Scientist: How can a nanobody grip helices where leucines and alanines lie among histidines, glutamines and an arginine? It has to cover the greasy patches while satisfying their polar neighbours.

The target is small ribosomal subunit protein bS20 from a Bacteroidota bacterium: MAAPTKKKKKTARSKSALKRQRQIERRRARNLVWKAKLRQALRALRKETDPTKLPQLLRAAHSIIDRVARRNIIHRNKAARYKSRLAHWVAQRLANRSA

The starting nanobody, numbered sequentially along its chain, is: QVQLQESGGGLVQPGGSLRLSCIASGRTSDIPLTGWFRQVPGKERTFVSGIVFKDNEKYYVNSVKGRFTISRDRAKNTVYLQMNSLKPEDTAVYYCAAFDSADNEFYWGQGTQVTVSS

Predicted complex (target, then binder):
Amino acid sequence: MAAPTKKKKKTARSKSALKRQRQIERRRARNLVWKAKLRQALRALRKETDPTKLPQLLRAAHSIIDRVARRNIIHRNKAARYKSRLAHWVAQRLANRSA
Amino acid sequence: QVQLQESGGGLVQPGGSLRLSCIASGRTSDIPLTGWFRQVPGKERTFVSGIVFKDNEKYYVNSVKGRFTISRDRAKNTVYLQMNSLKPEDTAVYYCAAFDSADNEFYWGQGTQVTVSS
């Protein structure tokens, strides 16, 4: 009786806790992938020097922002903040690149 | 889908003024960026001015700063471009453009001709 003492019976609850933890980690890994895609789209937009390509990149960035918001990876307020920042970035780059 | 209609173009002498209007209709919510582009025959459309609707920040290319003023009337879903001190180099077809974030598409009007000649 001494060897297995004080271990609470973890059968059902331990299995539920492990299943829940695996779900959390799987969701976290998926969220990291989507967040990386978002960063890549923002970087591509920020790096682009040809103003004729900015509308296309803005569409791509907005599409990813909408996807991550629908999946609850980011809050809708953060999604709106990203969209506002992108509008400013595009307008500034268009204004600075007219020559 | 948003629909854009420009008006206010015409023929004017150098130094004159025109006011362009862009009326948005249809679905007009979630338009974070509206602006004006212009096109000379044989060349690509180029940016002139834009306005970000969240905070009304305004953007201009250097060649029009101090001469052109963008503004909006939110109640009328209208964006204006006041063009003062016009030069022959401002001669172009002027297009209104809007980015609609609800469907992530750019929309363009049909254009309005501005001609500045002596």

Colleague: All structures and outcomes here are computed, with nothing measured. Initially, the binder's CDR2 surrounds target H88, CDR3 meets target P55, L58, R59 and H62, and the framework covers target L94 and A95.

Scientist: What do binder substitutions P32E, V52N and Y59Q do to the strength of the complex?

Colleague: They are predicted to weaken it greatly, leaving no reliable pose. V52 originally rests against target A87 and H88, while Y59 hydrogen-bonds to H88 and covers A91 and Q92. Amides may replace those nonpolar surfaces poorly.

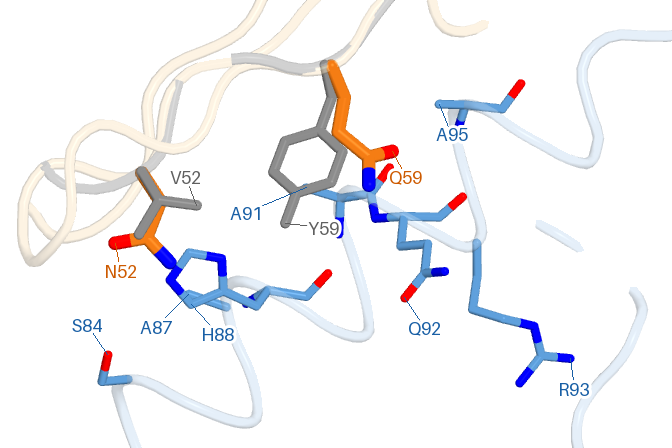
Y59Q and V52N on the earlier pose, old side chains gray and new orange, with target residues including A87, H88 and A91 in blue. Each close-up shows one of several predicted models, with close polar atoms joined by dashes; the discussion ignores those that don't recur across predictions.

Scientist: Should the E57L, F99L, F106V design keep, gain or lose binding?

Colleague: A large loss is expected, with its placement uncertain. E57 touches target H88, and the two phenylalanines span target P55, L58, R59 and H62. Smaller side chains may underfill that stretch.

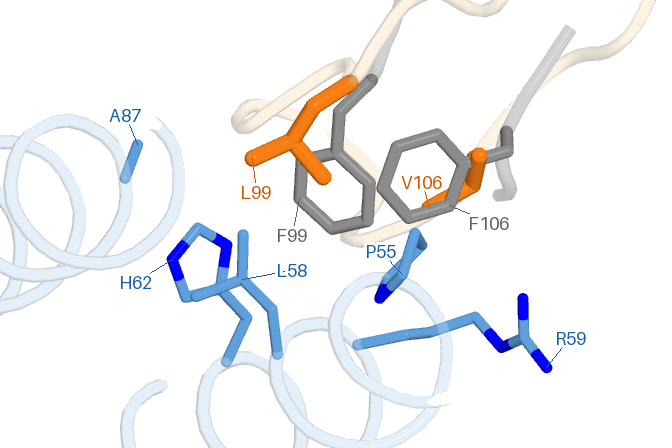
F99L and F106V with target P55, L58, R59 and H62.

Scientist: Are V52I and S101V expected to increase affinity?

Colleague: No, a large decrease is expected, and no dependable pose emerges. S101 only grazes target H62, D66 and K83. Isoleucine might crowd target A87 and H88, but the two effects cannot be separated.

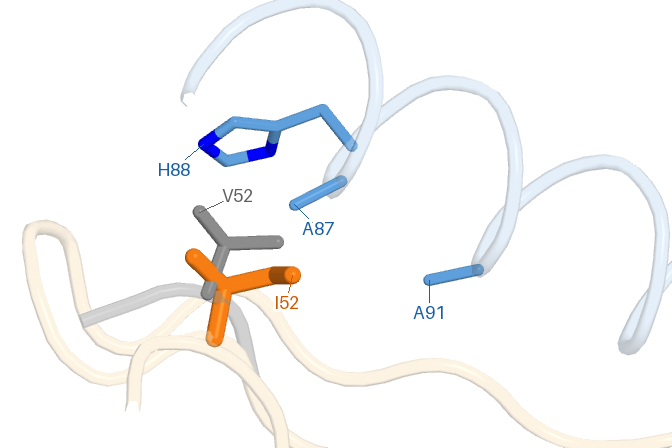
V52I with target A87, H88 and A91.

Scientist: Is the P32I, N104G design predicted to be the better binder?

Colleague: No, it is predicted comparable, so the start remains the current lead. I32 makes fuller contact with target A87. Glycine gives up N104's packing against target H62, which gains a backbone hydrogen bond with binder S101. These changes may balance.

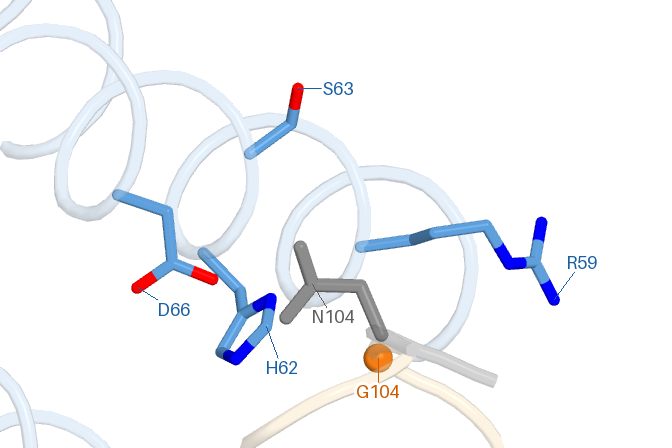
N104G with target R59 and H62.

Scientist: How do D55N, F99T and N104I affect the complex?

Colleague: The modelled complex is much weaker, its geometry unresolved. The substitutions alter D55, which hydrogen-bonds to target H88, and both residues lying against target H62. Threonine may be too short to replace the ring.

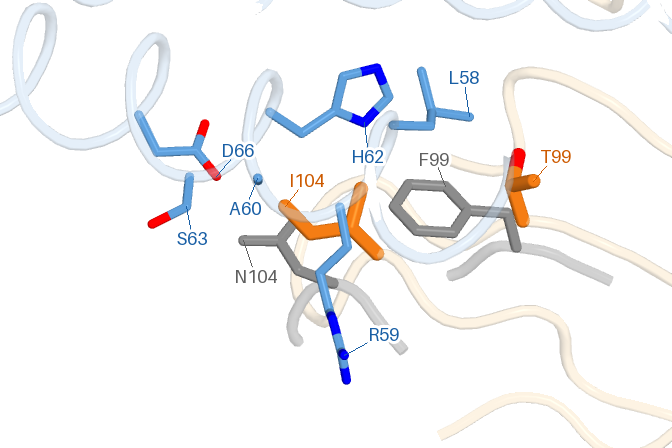
N104I and F99T with target L58, R59 and H62.

Scientist: Would F99M, S101V and N104G keep, gain or lose binding?

Colleague: A large gain is predicted, making this the current lead. Flexible M99 meets target P55 and V90, while V101 takes over target L58 and H62 from the old phenylalanine. G104 makes only glancing contact. Binder A102 gains a backbone hydrogen bond with target R59, and binder L33 reaches target A91, although F106 leaves target L58. Both S101V and N104G appear earlier without benefit, so the gain may depend on methionine or on the combination.

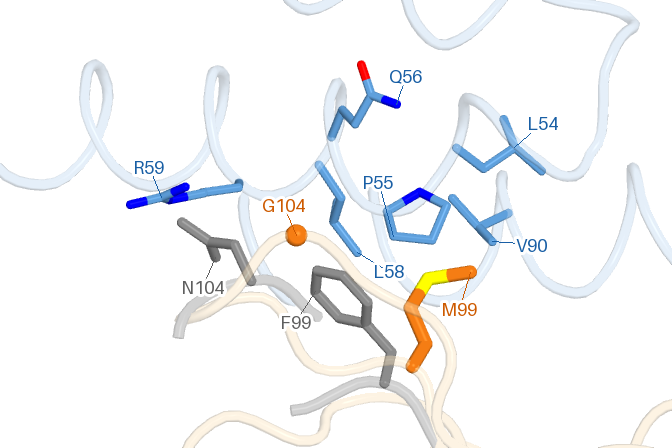
F99M and N104G near target P55, R59 and V90, with the old binder overlaid on the new pose.

Scientist: Should P32Q, V52G and D103N raise affinity?

Colleague: No, a steep fall is expected, without a trustworthy pose. P32 and D103 hardly reach the target, so the likeliest cost is removing valine from against target A87 and H88.

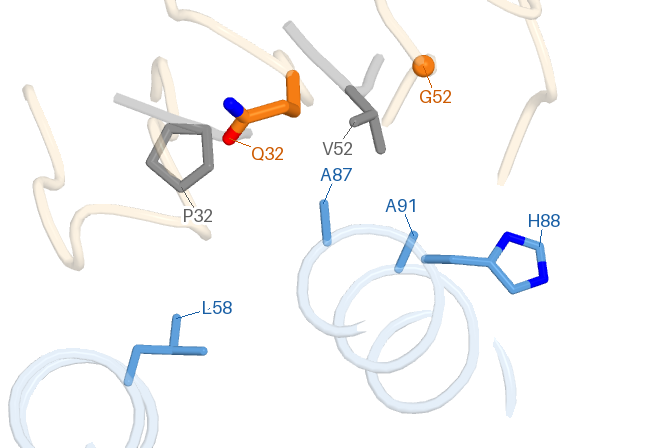
V52G and P32Q with target L58, A87 and H88.

Scientist: Do Y59T and M99I make a better binder?

Colleague: No, it is predicted far worse and cannot be placed reliably. Short, branched replacements may lack tyrosine's reach across target H88, A91 and Q92, and methionine's fit against target P55 and V90.

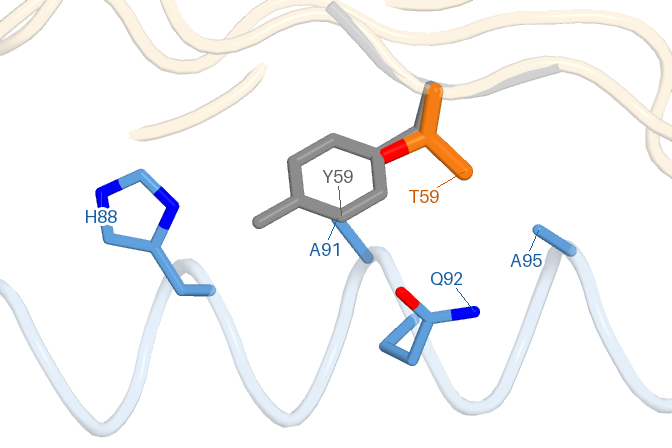
Y59T on the earlier pose, with target H88, A91 and Q92.

Scientist: What do P32T, V101W and F106L do to binding strength?

Colleague: Computed binding weakens sharply. W101 makes a backbone hydrogen bond with target H62 and reaches K83 and L86, but gives up valine's contact with L58. Binder L106 loses target P55, and T32 has no lasting contact. The new contacts apparently cannot make up for those lost.

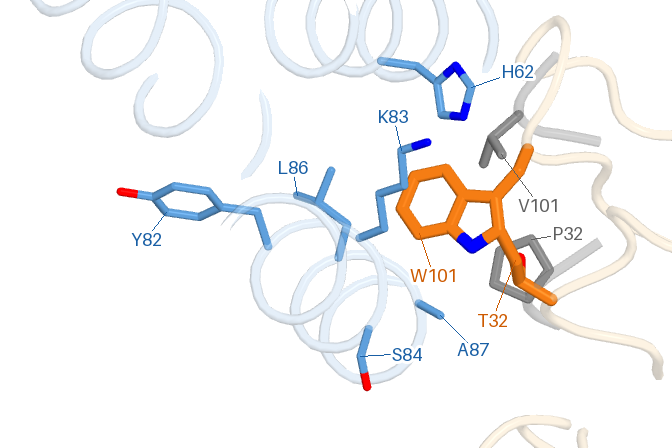
V101W and P32T near target H62, K83 and L86, with the old binder overlaid on the new pose.

Scientist: Is the K54S, E57T design likely to keep, gain or lose binding?

Colleague: It is predicted to gain, and becomes the current lead. Where lysine only brushes target A80 and S84, serine hydrogen-bonds to S84. T57 keeps glutamate's contact with target H88 and adds a hydrogen bond, while binder F37 picks up target L94. Short hydroxyl side chains seem to suit this polar patch, though neither substitution is isolated.

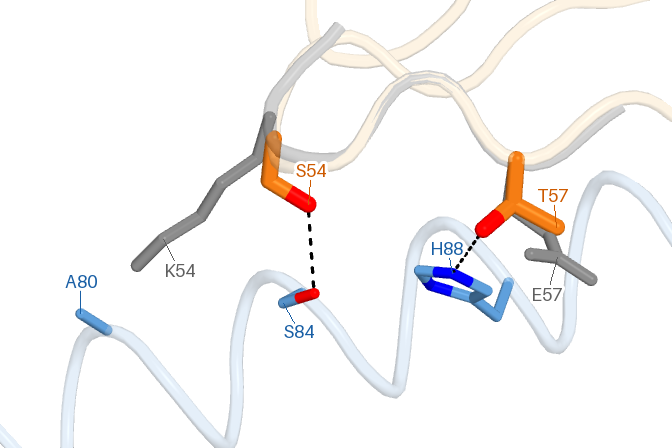
K54S and E57T with target A80, S84 and H88.

Scientist: Is higher affinity expected from L33R, Y59I and F106Y?

Colleague: No, much lower affinity is expected, with no convincing pose. Arginine puts charge where leucine meets target A91, isoleucine removes the ring over target H88, and tyrosine adds a hydroxyl near target T52 and P55. Any could contribute.

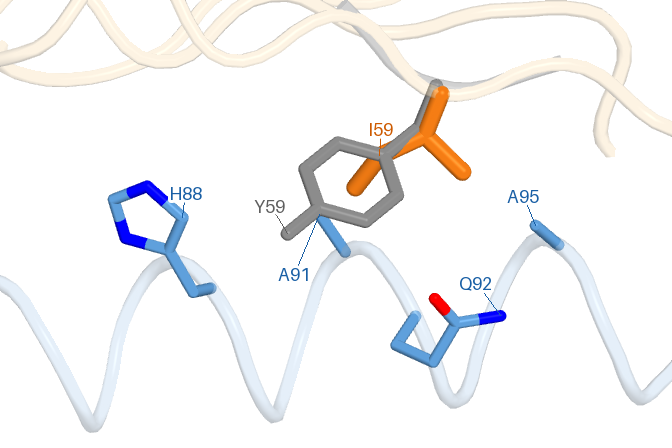
Y59I on the earlier pose, with target H88, A91 and Q92.

Scientist: Does the V52I, S54G, G104S design bind better?

Colleague: No, it is predicted worse. I52 retains target A87 and H88, S104 settles against target Q56, and CDR3 gains packing on target L58 and R59. Glycine, however, loses the hydrogen bond to target S84, which may outweigh those additions.

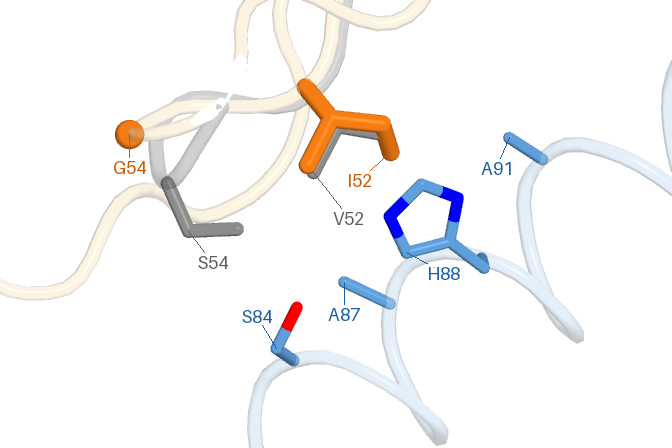
V52I and S54G with target S84, A87 and H88.

Scientist: What happens to the complex with D55Y and M99Y?

Colleague: It is predicted to weaken greatly, and the pose shifts. Y55 loses aspartate's hydrogen bond to target H88, while Y99 trades target P55 and V90 for L58, H62 and A87. Binder E105 gains a salt bridge to target R59, but A102 loses its bond there and V101 leaves target L58. The ring at 99 may compete with valine for space.

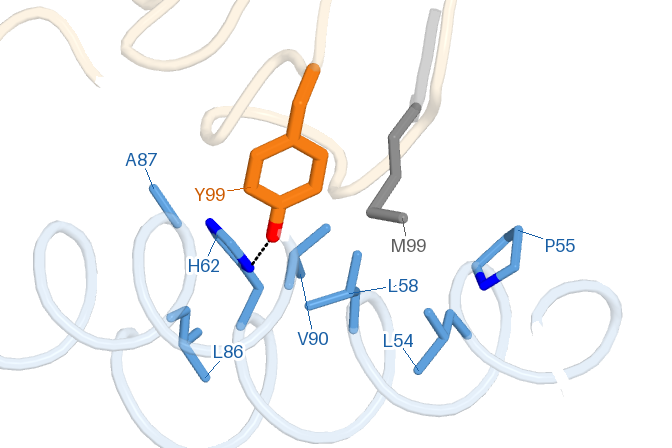
M99Y with target P55, L58, H62, A87 and V90.

Scientist: Would binding hold, rise or fall with L33M and V52L?

Colleague: It is expected to fall a long way. M33 still meets target A91, and L52 still meets target A87 and H88. Binder V101 loses target H62, but the contacts hardly explain so large a drop.

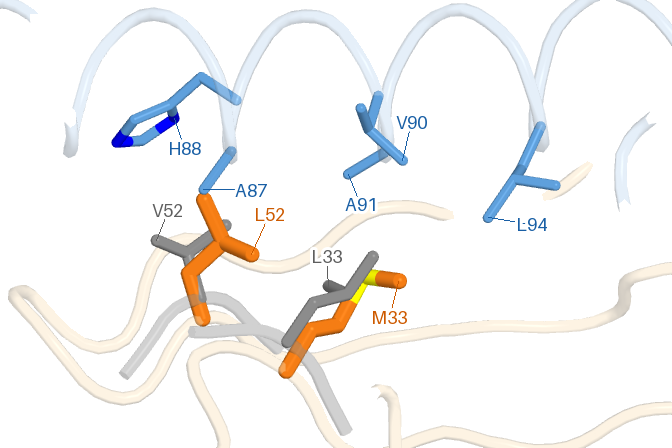
V52L and L33M with target A87, H88 and A91.

Scientist: Should Y59N, V101K and F106L increase affinity?

Colleague: No, a large decrease is predicted, with the pose undetermined. Two contacting rings disappear, and lysine replaces the valine against target L58 and H62, where nearby target R59 might repel it.

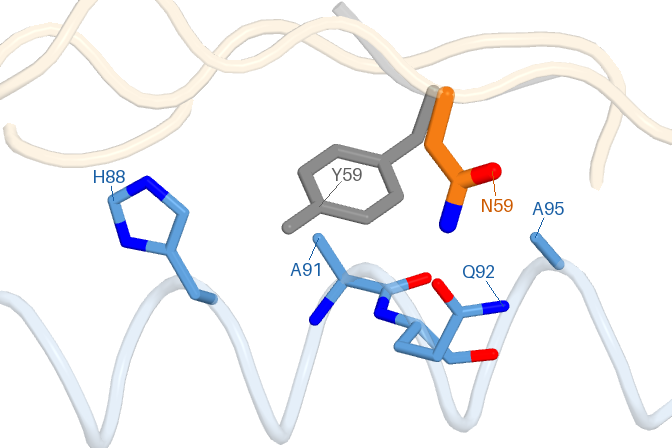
Y59N on the earlier pose, with target H88, A91 and Q92.

Scientist: Is the L33Y, D55Y, E105Q design the better binder?

Colleague: No, it is predicted much worse and has no credible placement. E105 only skims target P55, so bulky rings beside target A91 and H88, displacing leucine's packing and aspartate's hydrogen bond, seem likelier causes.

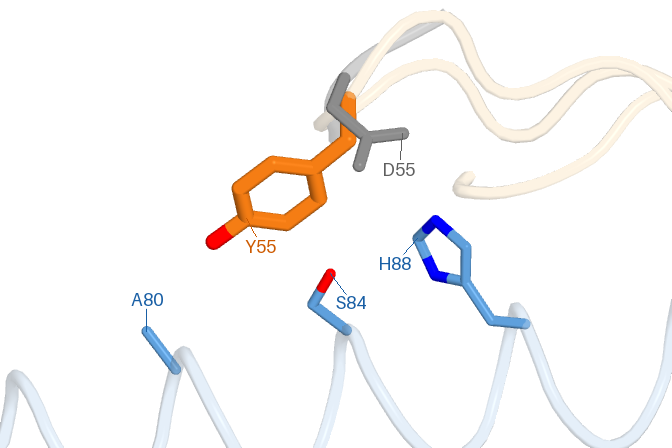
D55Y on the earlier pose, with target A80, S84 and H88.

Scientist: Which design comes out best overall?

Colleague: The one carrying K54S, E57T, F99M, S101V and N104G, with a confidently modelled interface and far better predicted binding than the start: QVQLQESGGGLVQPGGSLRLSCIASGRTSDIPLTGWFRQVPGKERTFVSGIVFSDNTKYYVNSVKGRFTISRDRAKNTVYLQMNSLKPEDTAVYYCAAMDVADGEFYWGQGTQVTVSS

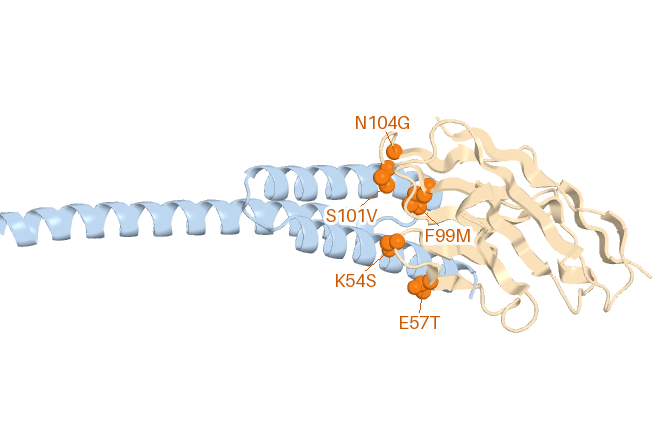
The final complex, target pale blue and binder pale orange, with side chains that differ from the start as orange spheres.

Scientist: What does this target want from a binder?

Colleague: In CDR3, the predictions favor fitted hydrophobic side chains: flexible M99 against target P55 and V90, compact V101 against target L58 and H62, and aromatic F106 against target T52 and P55. Binder A102 adds a backbone hydrogen bond with target R59.

In CDR2, they favor short polar groups, with S54 bonding to target S84, and D55 and T57 to target H88. Small V52 and aromatic Y59 flank that histidine, while binder L33, F37 and F47 cover target A91, L94 and A95.

They disfavor resizing V52, removing the rings at 59 and 106, or placing bulky rings at 55, 99 and 101. Because the substitutions come in groups, these preferences are inferences from combinations, and extra contacts alone do not ensure better predicted binding.